# Designing a minibinder against an archaeal methyltransferase

The target is a putative S-adenosylmethionine-dependent methyltransferase from Archaea.

Target sequence: MAITFGTLQIEVDPTVYEPAEDSFLLATYASSLAGRILDIGTGSGIVALSAAYAGPRNEVIGVDINPAAVACAKKNAKLNHITNAEFRESDLFSGVSGQFDAILFNPPYLPTTREERLKAAQENAAYDGGYSGMEVFYRFAGDVSRYLPSGGRVGVIATSLKDGIGHSLSQLRQSVGIASVVAQEDFFFEKIALVEAIKP

Starting binder: MLSESEKAFLEFMQDLKDAFEKAIDEIQDKIDSAGDPESLKKLKKLKEEAKKQYVRRAENYRKKHEILSELPEE

Folding the sequences together gives this model.
């Protein structure tokens, strides 16, 4: 499967999430960022590559737990002649170190393993037990502040289903800083929002 | 026998379907009370657009779930 996003050519294997409205919303946001940028759940790499292409001086790192996604993103970087983006396997932050001026995450709105749910509860004291598909997001939120400098920002995709936008705002306000919806895509029955939080 | 993961996914998909059906019912109520041909034409187009959006959104969620279900848990 191949798609075009701006000037980018993105090829996607069947085992990798195909870019959709959520991906495009986050990729557009990413194209406005500067500095050292982390894209968690990079998939095809479209978000990371958008940041890298738009800002040639950016240092972009894309990570994914799925090794097929990492291979796909590396192929797409080569296809687009992008050299300021690196891709590696990681479970959230496990494969990275240091701090990032911006951290991007399009969380899977999917049930996680029982072990991941328990870990999220332990690592995030403010974990409110939200809807069952949000466990990975809560693990992310519990750790993210450690990887942000003052003034650093987070961009997270959230769905309106099960009050997911409200839960994301609340959690990021608690664990990071000032948070707001900065972009959204409306459907007749659902909203997909980009929630931005800025660390003071 | 469905796993906890499959049960939670099906519940999420049911919520998406319920939201879609509510939107369709609201459009249909307007269709049923439309008094002029131009309003009726517009409303039927909106109904078809909502259906197309639902199919696309549901497929995206199903595909995302399918990919993650094939990954090793550890």
């Amino acid at each position: 499967m191949a798609i075009t996003f701006g000037t980018l050519q993105i090829e996607v294997d069947p085992t990798v999430y195909e870019p959709a409205e959520d991906s495009f919303l986050l990729a557009t946001y990413a194209s406005s960022l500067a500095g050292r940028i982390l894209d968690i759940g990079t998939g095809s790499g479209i978000v990371a590559l958008s940041a890298a292409y738009a800002g040639p001086r950016n240092e972009v790192i894309g990570v994914d737990i799925n090794p097929a996604a990492v291979a796909c993103a590396k192929k797409n970087a080569k296809l687009n002649h992008i050299t300021n983006a690196e891709f590696r396997e990681s479970d959230l932050f496990s494969g990275v170190s240091g701090q990032f001026d911006a951290i991007l995450f399009n969380p899977p709105y999917l049930p996680t393993t029982r072990e991941e749910r328990l870990k999220a509860a332990q690592e995030n004291a403010a974990y409110d037990g939200g809807y069952s598909g949000m466990e990975v997001f809560y693990r992310f939120a519990g750790d993210v502040s450690r990887y942000l400098p003052s003034g650093g920002r987070v961009g997270v995709i959230a769905t309106s289903l099960k009050d997911g936008i409200g839960h994301s705002l609340s959690q990021l306000r608690q664990s990071v800083g000032i948070a707001s919806v900065v972009a959204q895509e409306d459907f007749f029955f659902e909203k997909i929002a980009l929630v931005e939080a800025i660390k003071p | 026998m469905l796993s906890e993961s499959e049960k939670a996914f099906l519940e999420f998909m049911q919520d998406l379907k319920d939201a879609f059906e509510k939107a369709i019912d609201e459009i249909q109520d307007k269709i049923d009370s439309a008094g002029d041909p131009e309003s009726l034409k517009k409303l039927k187009k909106l109904k078809e657009e909502a259906k197309k959006q639902y199919v696309r959104r549901a497929e995206n969620y199903r595909k995302k779930h399918e990919i993650l279900s094939e990954l090793p848990e550890e």

Every structure here is computed, and every statement about binding is inferred from those models rather than measured.

## Binder helix 2 and its partners

The first design, R57K, is predicted to weaken binding relative to the starting binder, which serves as the baseline. On binder helix 2, R57 forms salt bridges with target E21 and E190 while lying against F187, F189 and I192. Lysine keeps only E190 and F189. Arginine's longer reach and broad, flat guanidinium group probably let it serve both acids and the hydrophobic surface at once. R57 stays.

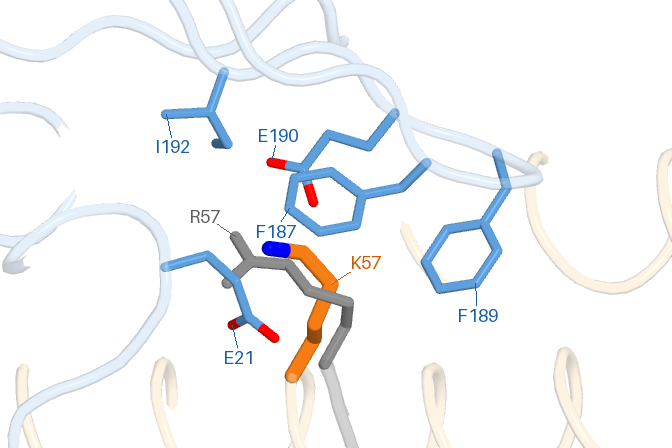
R57K near target E21, F187, F189, E190 and I192, with the old side chain gray, the new one orange and the target's residues blue. Each close-up shows one of several predicted models, with close polar atoms joined by dashes; the text counts only contacts that most of the models share.

With E49L, predicted affinity is essentially unchanged. Glutamate and leucine at this helix 2 position both rest against target F188, so the contact seems not to need a charge or to profit from extra hydrophobicity. The baseline keeps E49.

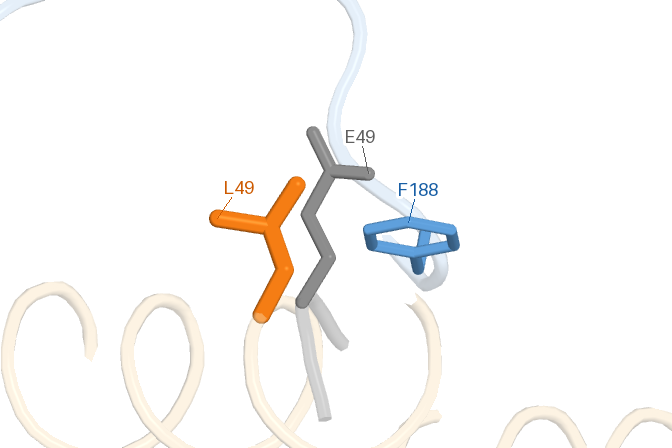
E49L beside target F188.

I67A also leaves predicted affinity about level. Near the end of helix 2, I67 touches target T15 and V16, whereas alanine makes no lasting contact. The binder repositions, and its K64 gains hydrogen bonds to target N106 and the P107 backbone, which may offset the loss. The replacement is not kept.

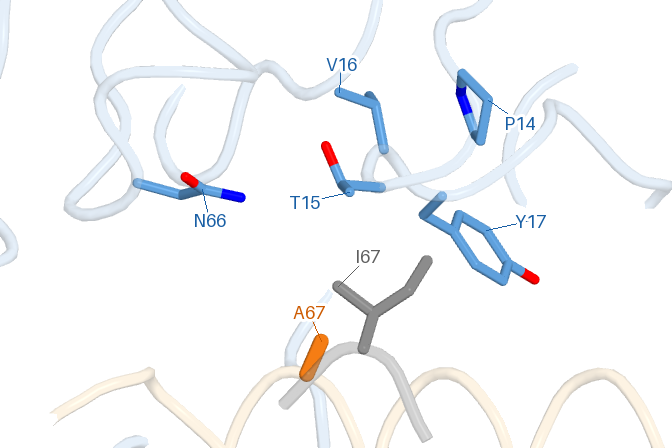
I67A near target T15, V16 and Y17.

## The target's Y109–L161 patch, acidic edge and F188

F12Y is predicted to weaken binding. On binder helix 1, F12 nestles among target Y109, Y131 and L161. Tyrosine leaves Y131, meets L110 and hydrogen-bonds to its backbone. The binder moves, and its D15 trades a salt bridge with target K162 for a backbone hydrogen bond. Accommodating a hydroxyl in this largely hydrophobic patch may cost more than the new bonds return, and F12 remains.

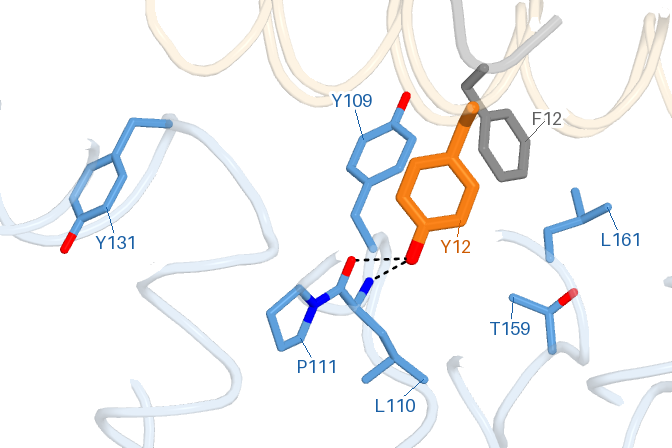
F12Y among target Y109, L110, Y131 and L161.

For R56K, the models show no appreciable change in affinity. Lysine preserves the salt bridge from helix 2 to target E21, although it loses arginine's additional packing there. Unlike position 57, this site appears satisfied by either positive side chain. The baseline is unchanged.

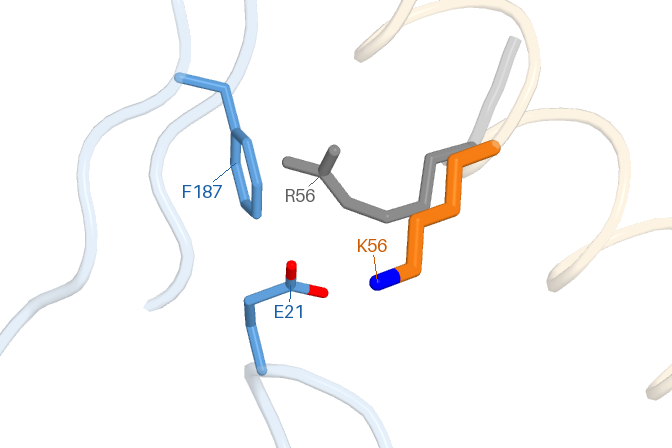
R56K near target E21 and F187.

Predicted affinity falls sharply with A23M. Alanine on helix 1 sits against target F188, and methionine still touches that ring. A distant salt bridge between binder E4 and target R117 disappears, but it also does so in the harmless E49L and R56K designs, so the contacts do not explain the drop. One possibility is that methionine is too bulky for the space beside F188. A23 is retained.

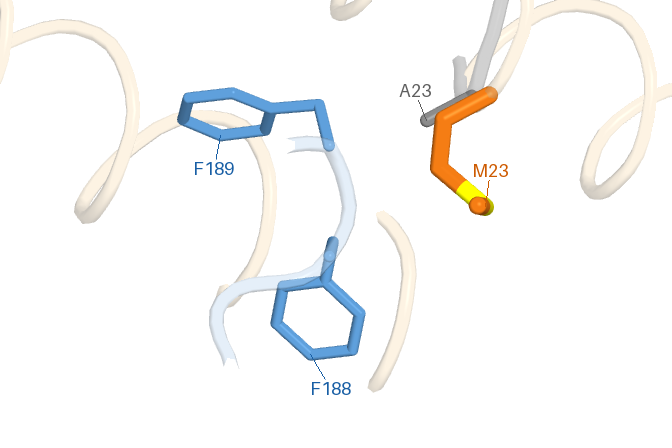
A23M beside target F188 and F189.

The F12V design is predicted to bind more weakly than the baseline. Valine touches target L110 but gives up Y109, Y131 and L161, and the binder settles differently, with its A8 leaving target P111. A short, branched side chain probably cannot span the patch that phenylalanine covers, and it is not adopted.

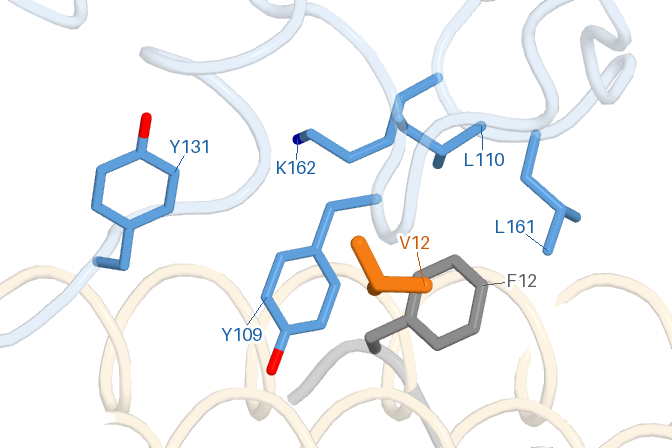
F12V near target Y109, L110, Y131 and L161.

F12K lowers predicted affinity as well. Lysine holds on to target Y109 but loses Y131 and L161. Its chain is long enough to reach the surface, yet it is narrow and ends in a charge, a likely mismatch for these hydrophobic neighbours. The baseline keeps F12.

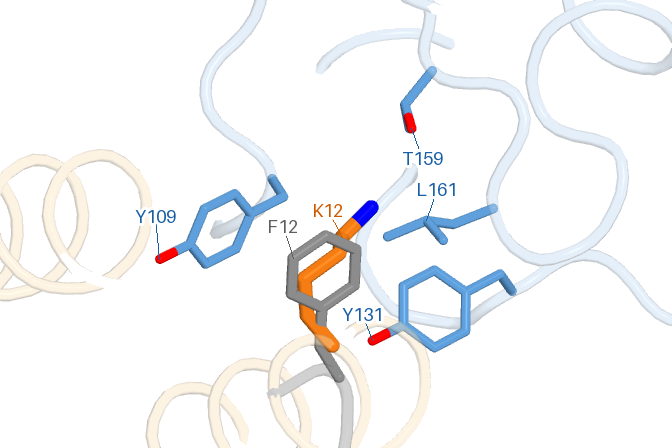
F12K near target Y109, Y131 and L161.

## Along the margins of both helices

S5E makes no real difference to predicted binding. Near the start of helix 1, serine only grazes target P111, and glutamate merely brushes Y109, S132 and G133. Neither finds a firm partner, which suggests a peripheral position. S5 stays.

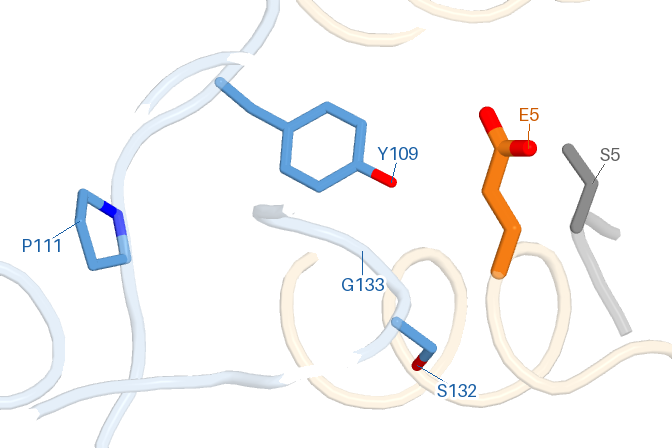
S5E near target Y109, P111, S132 and G133.

Predicted affinity holds steady with N60H. Asparagine on helix 2 skims target Y17, A20 and E21, while histidine both leans on Y17 and hydrogen-bonds to it. Elsewhere, binder F12 loses target Y109 and binder R57 loses target I192, so the local gain may be cancelled out. The replacement is set aside.

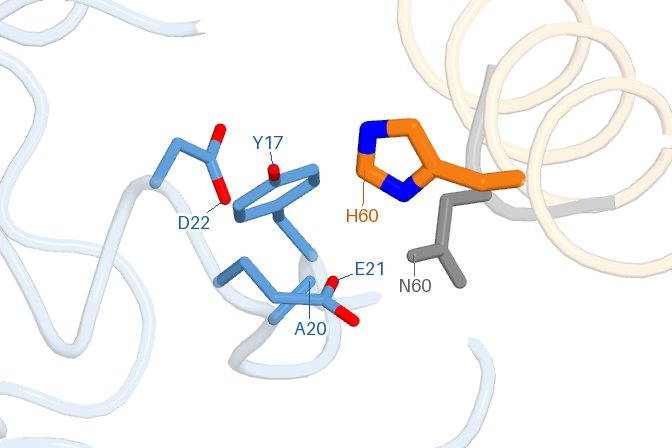
N60H near target Y17, A20 and E21.

E11F is predicted neither to strengthen nor to weaken binding. Glutamate on helix 1 is only loosely in touch with target K162, and phenylalanine finds no stable partner. A large hydrophobic group presumably offers little unless it has a surface to cover. E11 remains.

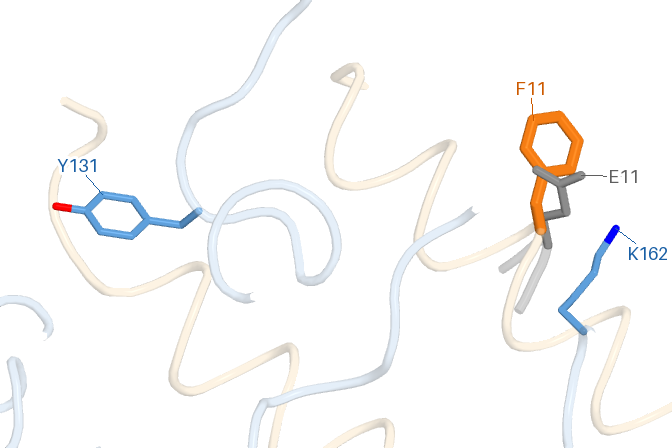
E11F near target Y131 and K162.

With A50M, predicted affinity falls. Alanine on helix 2 touches target F188, and methionine extends to F189 too. However, binder A23 loses its own contact with F188, suggesting that the larger side chain disturbs the fit of the two helices around this ring. The baseline keeps A50.

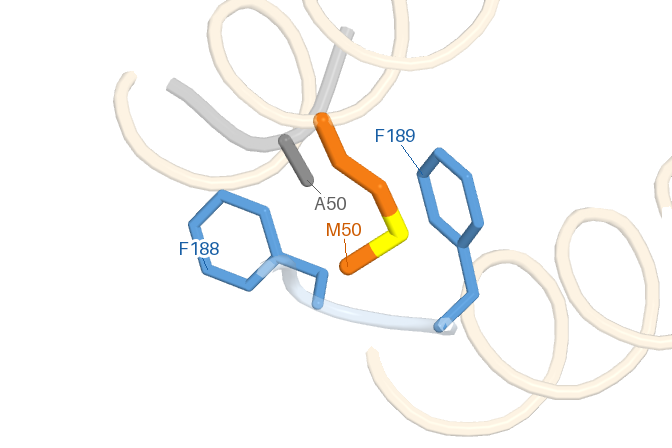
A50M beside target F188 and F189.

## The target's P108 loop and the ends of the helices

L68Y is predicted to strengthen binding. At the end of helix 2, leucine touches target P108 and L110, while tyrosine keeps only P108. Aromatic rings often pair well with proline, which may help here. Other contacts rearrange too: binder F9 moves from target L110 to Y109, binder N60 settles against target Y17, and binder Y61 hydrogen-bonds to target T159. Each of these also appears in designs that bring no gain, so none is a sufficient explanation. This design becomes the baseline.

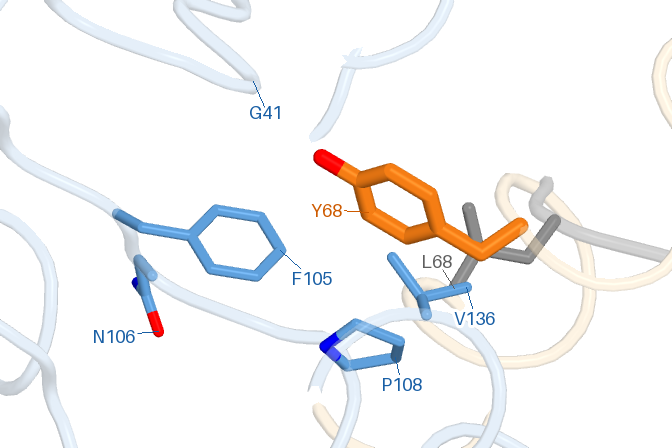
L68Y near target F105, N106 and P108, with the old binder laid onto the new pose.

On that background, E11D leaves predicted affinity much the same. In this baseline, binder E11 forms a salt bridge with target K162, and aspartate preserves it. The flexible lysine can probably adjust to the shorter acid. E11 is kept.

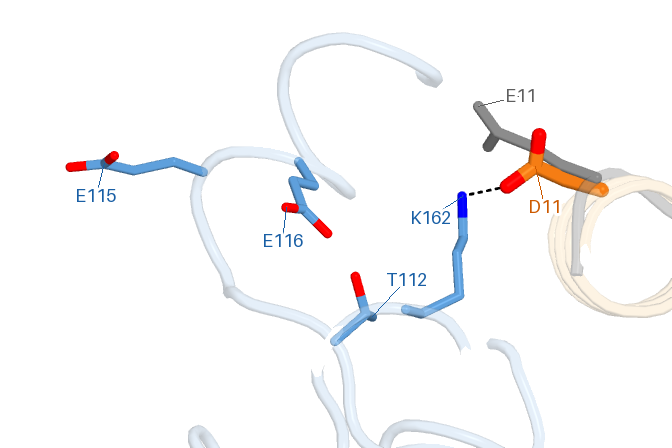
E11D near target K162.

E4V has no notable effect on predicted binding. At the start of helix 1, glutamate now lies against target Y127, and valine meets N124 instead. Exchanging one edge contact for another seems to matter little, and the baseline stands.

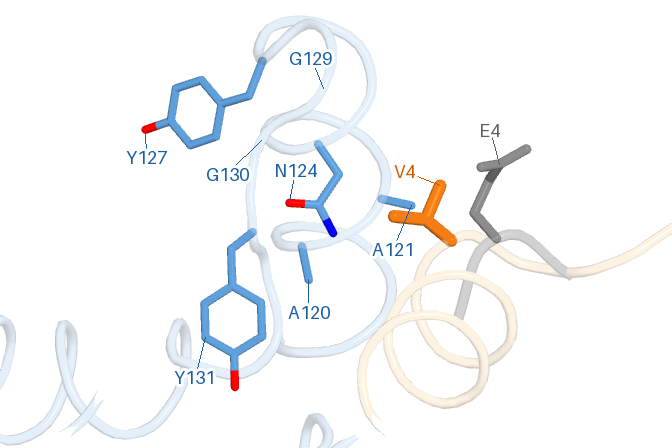
E4V near target N124 and Y127.

Predicted affinity rises with L46Q. Both leucine and glutamine at this helix 2 position contact target F188, and no other contact changes, so the contacts leave the gain unexplained. Glutamine might suit a partly exposed site, touching the ring while offering its amide to water. The baseline now carries L68Y+L46Q.

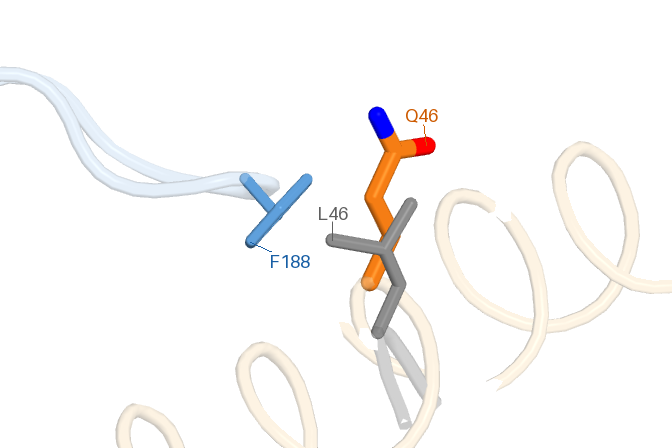
L46Q beside target F188.

Against this baseline, F12L is predicted to bind about equally well. Binder F12 here contacts target Y109, T159 and L161, and leucine retains Y109 and L161. An aromatic ring therefore seems dispensable if the side chain is nonpolar and long enough to join those two residues. That reading fits the tyrosine, valine and lysine results, although those come from an earlier baseline. F12 stays.

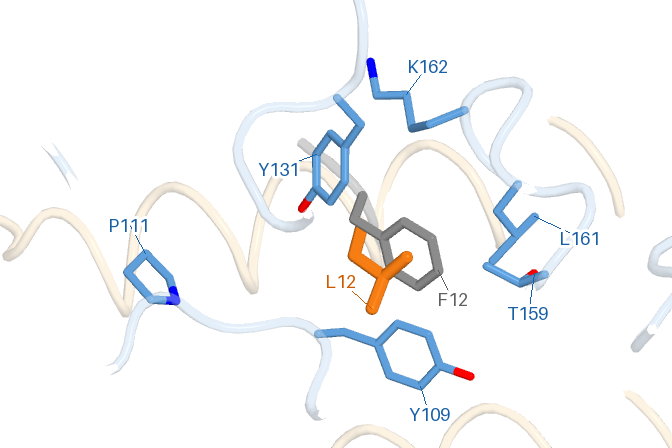
F12L among target Y109, T159 and L161.

E4P produces no clear change in predicted affinity. Glutamate in the current baseline has only a glancing contact with target R117, whereas proline, often tolerated in a helix's first turn, touches E123, N124 and Y127. Binder S3, S5 and A8 also gain contacts, while binder I67 loses target V16. Extra contact at this edge apparently brings no net benefit, and the replacement is not carried forward.

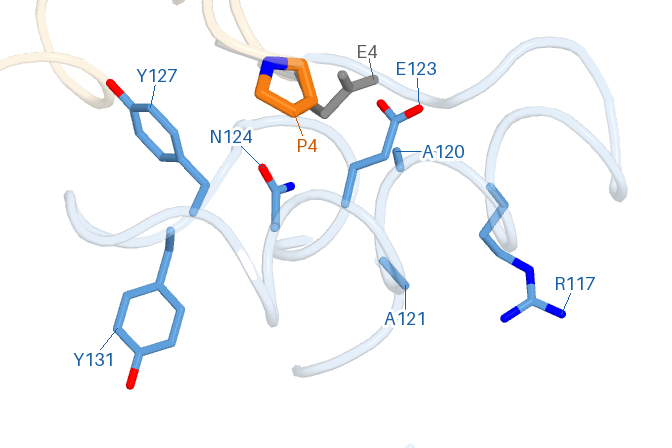
E4P near target R117, E123, N124 and Y127.

## What the target wants from a binder

The best design overall is L68Y+L46Q, which has a confidently modelled interface and is predicted to bind more strongly than the starting binder.

Final binder: MLSESEKAFLEFMQDLKDAFEKAIDEIQDKIDSAGDPESLKKLKKQKEEAKKQYVRRAENYRKKHEIYSELPEE

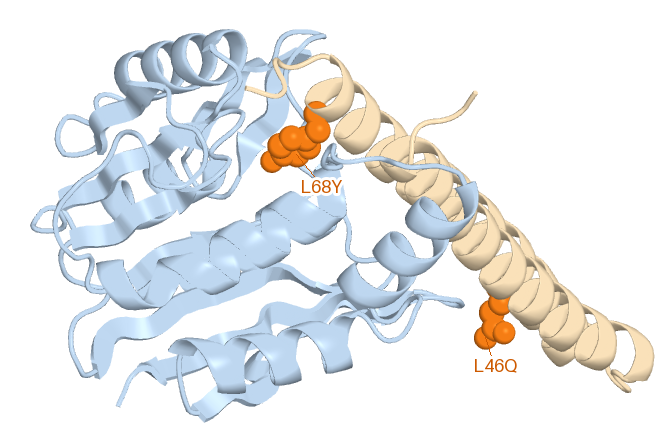
The final complex, with the target pale blue, the binder pale orange and the side chains that differ from the start as orange spheres.

The predictions favor a close fit around target F188 and F189. Binder L16, A19, F20 and Y54 cover F189, while A23, I27, Q46, E49, A50 and Q53 surround F188, with Q53 hydrogen-bonding to its backbone. Many of these positions are untested, but alanine is preferred to methionine at 50 and especially at 23, and glutamine to leucine at 46.

At the target's Y109–L161 patch, the models favor a sizeable nonpolar residue at binder position 12, either phenylalanine or leucine. Tyrosine's hydroxyl, valine's short reach and lysine's charge all appear unsuitable. Near target P108, they prefer tyrosine to leucine at binder position 68.

The target's acids are met by positive side chains. Binder position 57 favors arginine, which pairs with target E190 and lies along the neighbouring hydrophobic residues. Position 56 accepts arginine or lysine opposite target E21, and binder K64, never varied, pairs with target D22.

Binder positions 4, 5, 11, 49, 60 and 67 tolerate the replacements tried, with no predicted gain. Overall, the predictions favor preserving the central fit and avoiding extra bulk at 23 and 50 over collecting more contacts at the edges.